# Reshaping a nanobody interface against a PARP catalytic domain-containing protein

The starting design is a nanobody that sits against strands and neighbouring loops of a PARP catalytic domain-containing protein from Vitrella brassicaformis. Every structure and outcome here is a computational prediction, and none comes from an assay.

The target sequence, which may be one domain of the protein: MIAYHQTDEKSAKNIYHRGVDISLCQPYIAGKGFYTTSREDYTHHKAHNRGFMVKLGLRLGRARIFDEDGRGRARARGPLNEPLDGERLKAMGYDSVIVAYTNFLEYIIYEGARAVPLDWYPYPRQRH

The starting nanobody: QVQLQESGGGSVQAGGSLRLSCVASGSIFRILISDWYRQAPGKQRELVAGINSLGNIEYGDFVKGRFTISRDNAKNTVYLQMDSLKPEDTAVYYCAALIRLRSGTYGDYWGHGTQVTVSS

Residues are numbered sequentially along each chain, not by an antibody scheme. In the binder's CDR1, Leu32 and Ile33 lie on the strands around target Val116. In CDR2, Asn52 hydrogen-bonds to the backbone of target Ala115, Leu54 touches target Pro117, and Glu58 pairs with target Arg114. In CDR3, Leu98 meets target Gly57 and Arg59, while Tyr106 covers target Ile2 and Leu118. Binder Asp35 and Asp108 form salt bridges with target Arg59.

Each round makes a change to the incumbent, the best design so far, and is judged against it.

## The face against the target's strands

Round 1 makes I33Q in CDR1, which is predicted to be strongly deleterious. The isoleucine nestles against target Leu58, Arg59, Ala115 and Val116, whereas the glutamine variant cannot be placed reliably. A polar amide probably suits this largely nonpolar spot poorly.

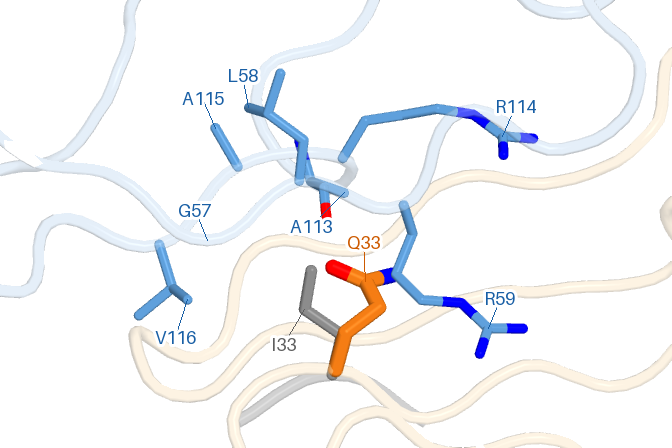
I33Q laid onto the earlier pose near target Leu58, Arg59, Ala115 and Val116, with the old side chain gray, the new one orange and target residues blue. Only one of the repeated predictions is pictured each time, with dashes for its possible hydrogen bonds; the text goes by what most predictions agree on, which may be fewer bonds.

Round 2 tries A96L at the base of CDR3, and the variant is predicted to bind far worse. The alanine only grazes target Arg59, and with leucine no dependable binding mode emerges. There may be too little room for a larger side chain.

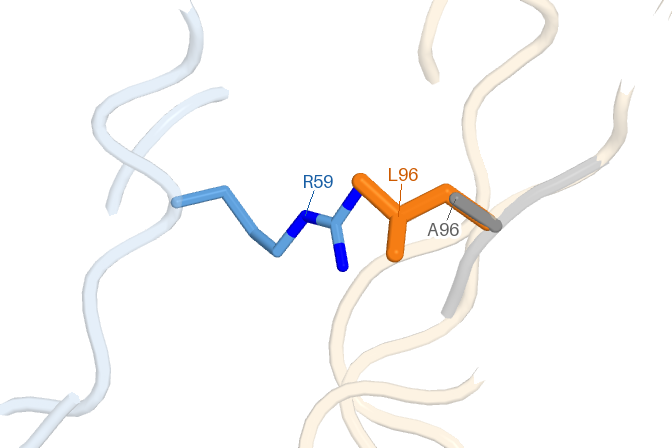
A96L laid onto the earlier pose, beside target Arg59.

With Y106A in CDR3, round 3 is expected to give a much weaker binder. The change removes the ring that covers target Ile2 and Leu118, and the nanobody's placement becomes uncertain. These aliphatic residues seem to need a broad partner.

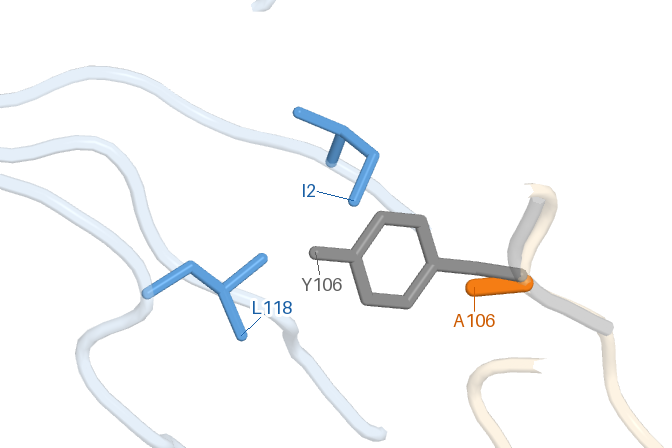
Y106A superimposed on the earlier pose, with target Ile2 and Leu118.

Round 4 introduces L54P in CDR2, and the modelled interface deteriorates sharply. Leucine rests on target Pro117, while the proline variant has no well-defined position on the target. Proline has less reach and restricts the backbone, and either could matter.

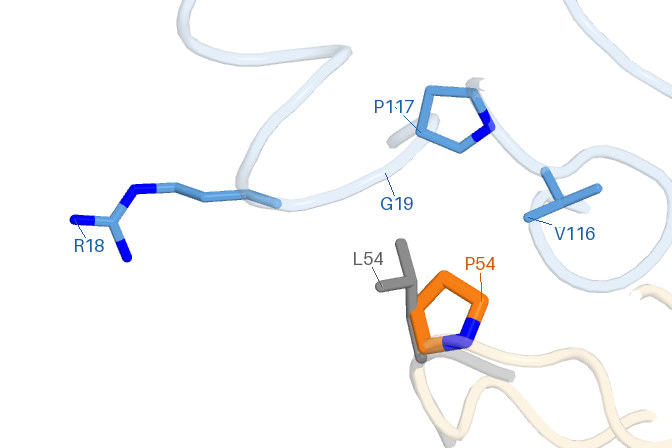
L54P laid onto the earlier pose, near target Arg18, Gly19 and Pro117.

In round 5, Y106V is predicted to be highly deleterious. No trustworthy arrangement replaces the tyrosine's contacts with target Ile2 and Leu118. Valine is nonpolar but short, so hydrophobicity alone appears insufficient.

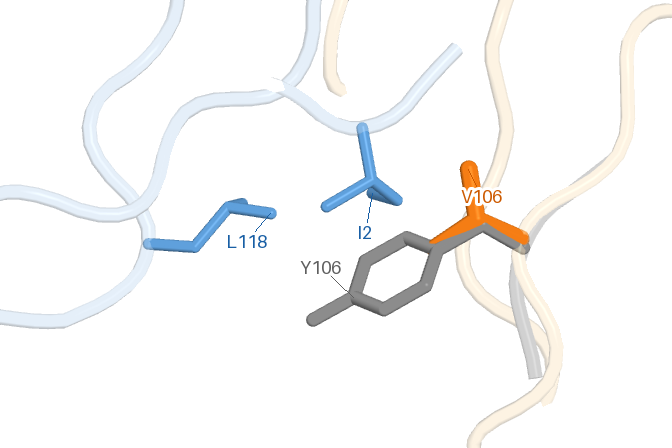
Y106V overlaid on the earlier pose, with target Ile2 and Leu118.

Round 6 makes L98F in CDR3, and the variant is predicted to bind far better. Phenylalanine keeps the leucine's contacts with target Gly57 and Arg59 and also reaches target Met1 and Val116. Glycine has no side chain, so it plausibly leaves a hollow that a flat ring can fill. This variant replaces the starting design as the incumbent.

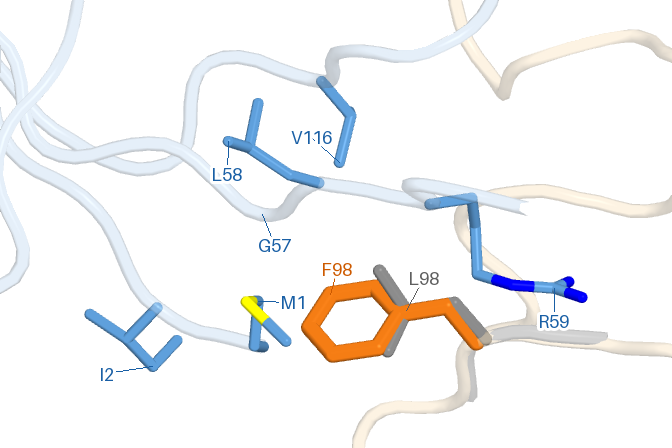
L98F among target Met1, Gly57, Arg59 and Val116.

## CDR2 near target Pro117

Round 7 tries L54M, which is predicted to be beneficial. Leucine touches only target Pro117, while methionine also extends to target Arg18 and Gly19, probably because its unbranched chain is longer and more flexible. A salt bridge between binder Asp61 and target Lys90 disappears, but the balance is favorable, and the incumbent now carries L54M/L98F.

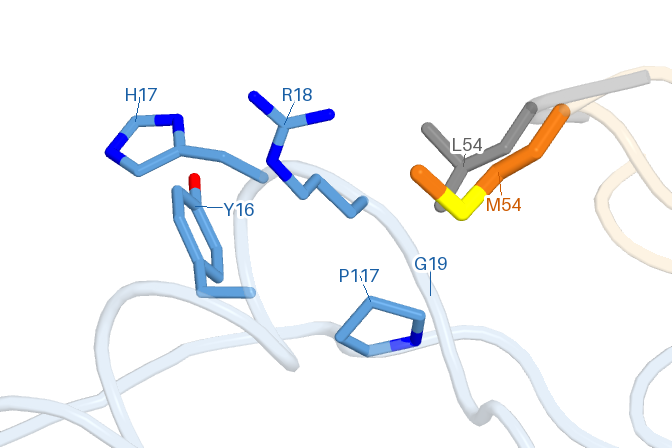
L54M beside target Arg18, Gly19 and Pro117.

Round 8 changes the adjacent residue with S53E, and the result is expected to be a weaker binder. Serine hardly meets target Val116, whereas glutamate lies against it. Bringing a carboxylate next to a nonpolar side chain may cost more in lost hydration than the added contact returns.

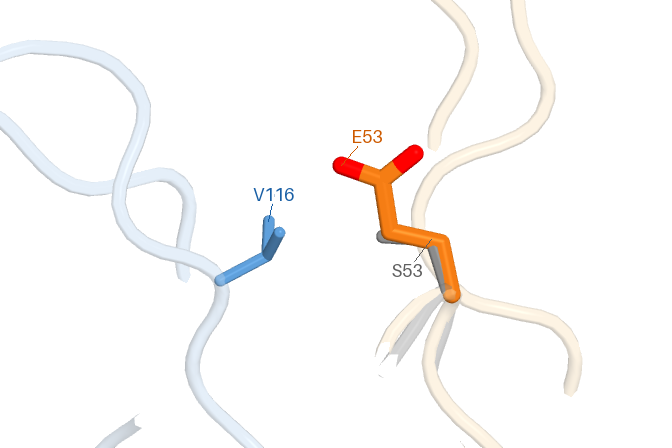
S53E next to target Val116.

## Around target Leu118

In round 9, with Y106L, the modelled interface deteriorates greatly. Leucine retains target Ile2 but loses target Leu118. Binder Ile33 also parts from target Leu58 and Ala115, and binder Tyr37 from target Gly61, which suggests that the tyrosine helps seat the wider interface.

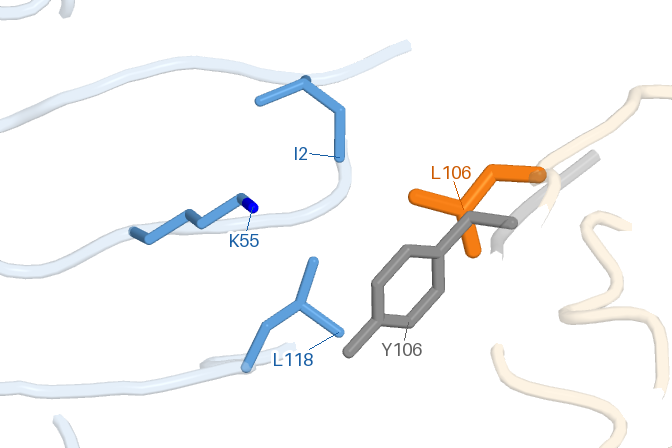
Y106L with target Ile2, Lys55 and Leu118.

Round 10 tests Y106S, and this variant is predicted to bind much worse. Serine keeps no consistent contact with the target, giving up both Ile2 and Leu118 there. Alanine, valine, leucine and serine all fall well short of tyrosine, so its size and aromatic surface are the likely requirements.

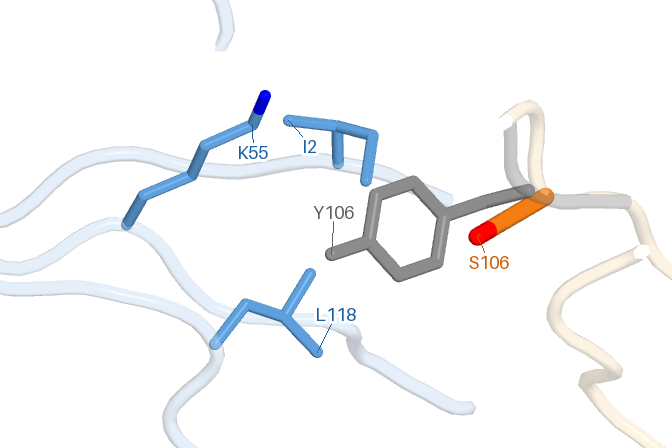
Y106S near target Ile2, Lys55 and Leu118.

Round 11 brings L32F to CDR1, a change predicted to be deleterious. In the incumbent, the leucine touches only target Val116, and phenylalanine adds target Leu118. Binder Asp35 and Glu58 gain contacts with target Arg59, and binder Asn52 gains a hydrogen bond to the backbone of target Ala113. However, binder Ile33, Tyr37 and Phe98 lose target Ala115, Gly61 and Arg59, respectively. The ring may shift the nanobody at the expense of existing packing.

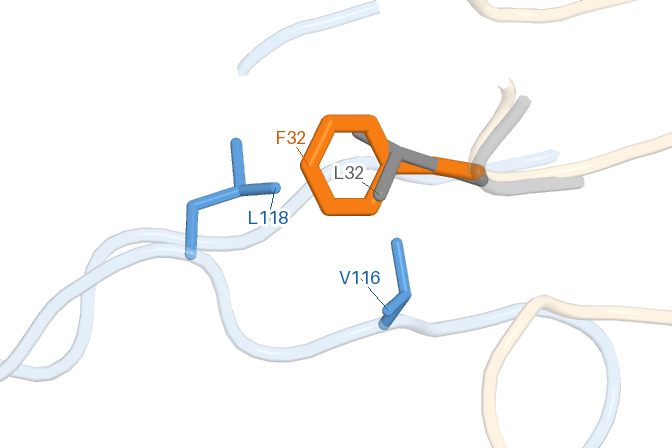
L32F beside target Val116 and Leu118.

## CDR1 and CDR2 along target Glu111 to Pro117

Round 12 makes M54A, which is expected to yield a far weaker binder. Methionine spans target Arg18, Gly19 and Pro117, but the alanine variant finds no reliable fit. Together with the proline and leucine results, this points to side-chain reach as important here.

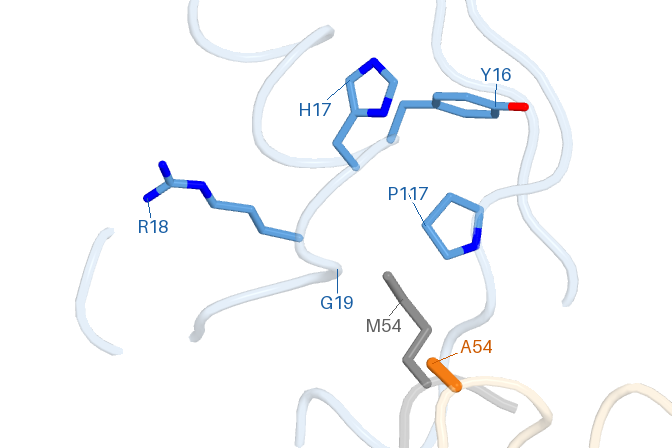
M54A with target Arg18, Gly19 and Pro117.

In round 13, N52F in CDR2 is predicted to be severely deleterious. Asparagine lies against target Ala113 and hydrogen-bonds to the backbone of target Ala115, and with phenylalanine the complex is poorly defined. The ring cannot make that bond and may also crowd the site.

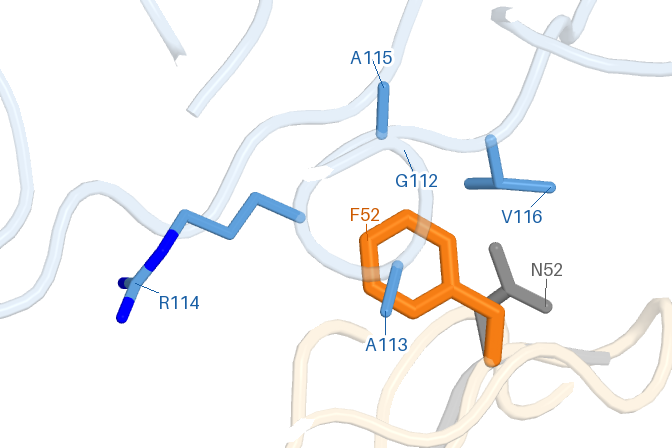
N52F laid onto the earlier pose, along target Gly112 to Val116.

Round 14 tries I33V, and the nanobody is predicted to bind far worse. Isoleucine's fit against target Leu58, Arg59, Ala115 and Val116 gives way to an uncertain placement, although valine is only a carbon smaller. Since glutamine also fares badly, this spot seems to demand both nonpolar character and a particular shape.

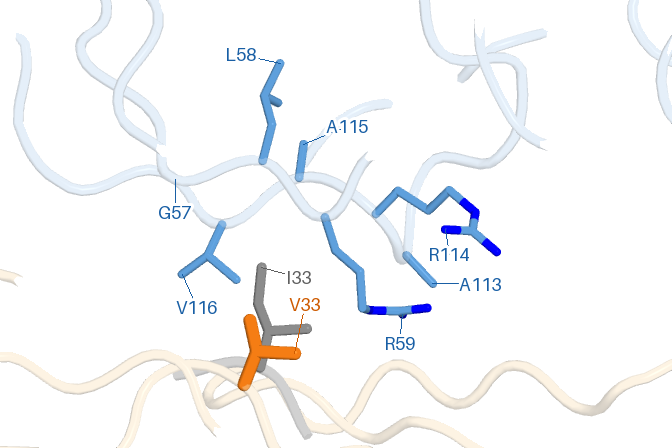
I33V among target Leu58, Arg59, Ala115 and Val116.

Round 15 introduces N56Y in CDR2, and the modelled interface improves. Asparagine touches only target Ala113. Tyrosine keeps that contact, spreads across target Arg18, Gly19, Val20 and Gly112, and hydrogen-bonds to the backbone of target Arg18. A flat ring with a polar tip plausibly suits a patch where glycines leave the backbone accessible. Elsewhere, binder Asp35 gains a salt bridge to target Arg114, and binder Leu47 meets target Asp95 and Arg114. The incumbent becomes L54M/N56Y/L98F.

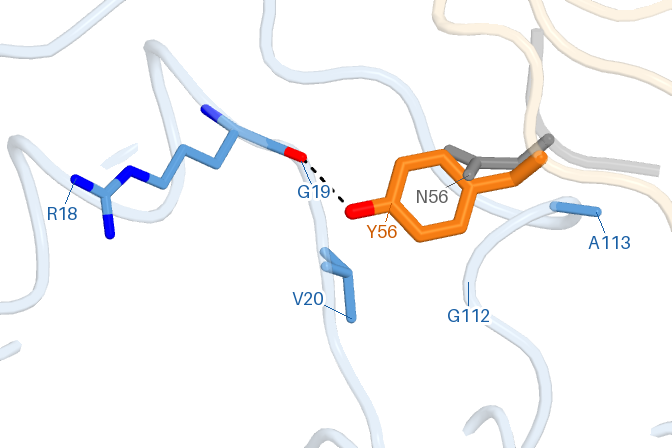
N56Y with target Arg18, Gly19, Val20, Gly112 and Ala113.

Round 16 restores the original residue with M54L, and the variant is expected to be a weaker binder. Leucine keeps target Pro117 but loses target Arg18 and Gly19, and the contacts just gained by binder Asp35 and Leu47 vanish. Methionine is thus preferred with or without binder Tyr56, and it stays.

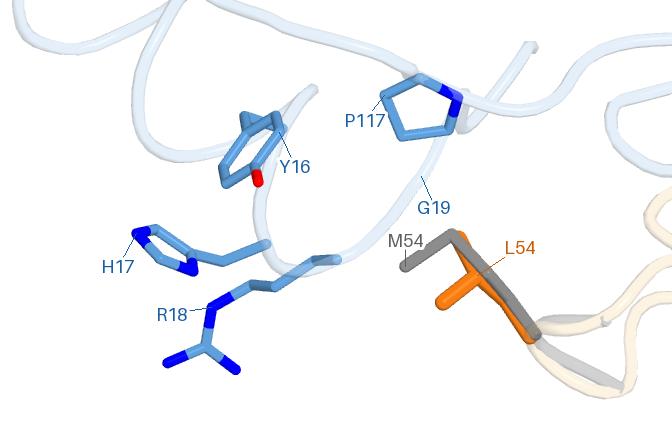
M54L near target Arg18, Gly19 and Pro117.

In round 17, E58L in CDR2 is predicted to be strongly deleterious. The glutamate sits near the like charges of target Asp95 and Glu111, but it forms a salt bridge with target Arg114. Leucine touches target Glu111, Ala113 and Arg114 without pairing charges. Binder Asp35 also loses its bridge to that arginine, and binder Ile33 loses target Leu58 and Ala115, despite gains at binder Leu32 and Asn52. The attraction to the arginine apparently outweighs the nearby repulsion.

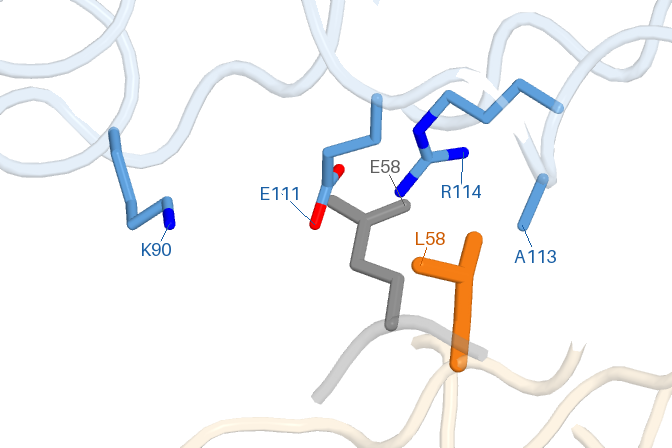
E58L among target Lys90, Glu111, Ala113 and Arg114.

With L32T in round 18, the modelled interface deteriorates markedly. Threonine touches target Val116 just as leucine does, so the local contacts do not explain the result. Binder Phe98 gains target Ile2, but binder Asp35 loses its bridge to target Arg114, and binder Leu47 leaves target Asp95 and Arg114. A change in overall seating may be responsible.

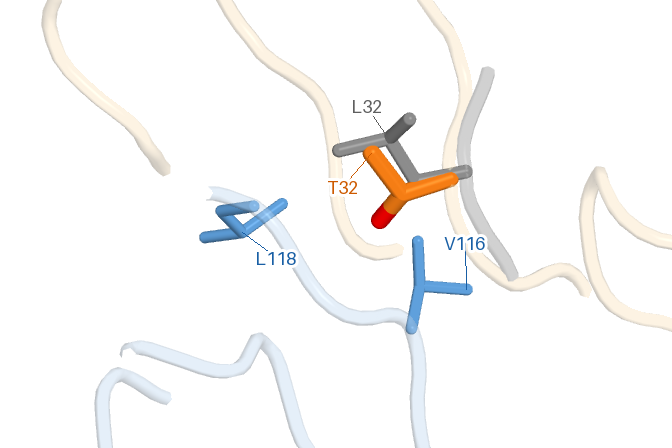
L32T beside target Val116 and Leu118.

## The whole interface

The best design overall carries L54M/N56Y/L98F. It is predicted to bind far better than the starting nanobody, and its interface is modelled with confidence.

Its sequence: QVQLQESGGGSVQAGGSLRLSCVASGSIFRILISDWYRQAPGKQRELVAGINSMGYIEYGDFVKGRFTISRDNAKNTVYLQMDSLKPEDTAVYYCAAFIRLRSGTYGDYWGHGTQVTVSS

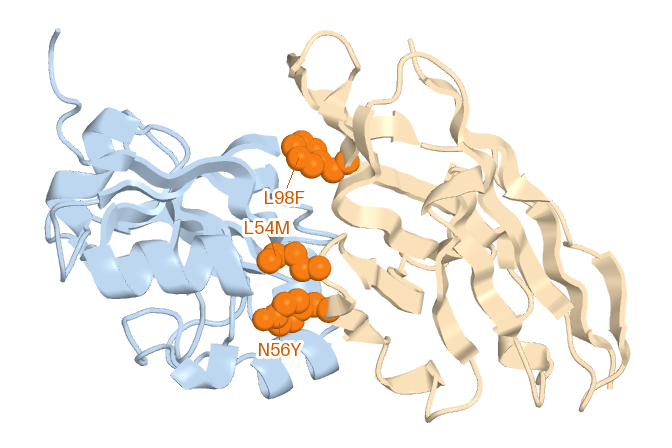
The whole final complex, with the target pale blue, the binder pale orange and the side chains of L54M/N56Y/L98F as orange spheres.

On the target's strands, the predictions favor closely fitted nonpolar and aromatic side chains. Binder Ile33 belongs against target Leu58 and Val116, binder Phe98 over target Gly57, and binder Tyr106 across target Ile2 and Leu118. At binder position 32, leucine is preferred to both a larger ring and a smaller polar residue.

Toward target Arg18 and Gly19, they favor reach, supplied by the binder's flexible Met54 and its aromatic, hydrogen-bonding Tyr56. They also favor keeping the polar partners: binder Asn52 for the target backbone, and binder Glu58 for target Arg114. Binder Asp35 and Asp108 pair with target Arg59 in the model, though neither is varied.

The changes to avoid are shortening binder residues 33, 54 or 106, adding bulk at binder positions 52 or 96, placing an amide or acid against target Val116, and trading binder Glu58's salt bridge for nonpolar contact. Extra contact is predicted to help most where it extends the interface while leaving the central packing in place.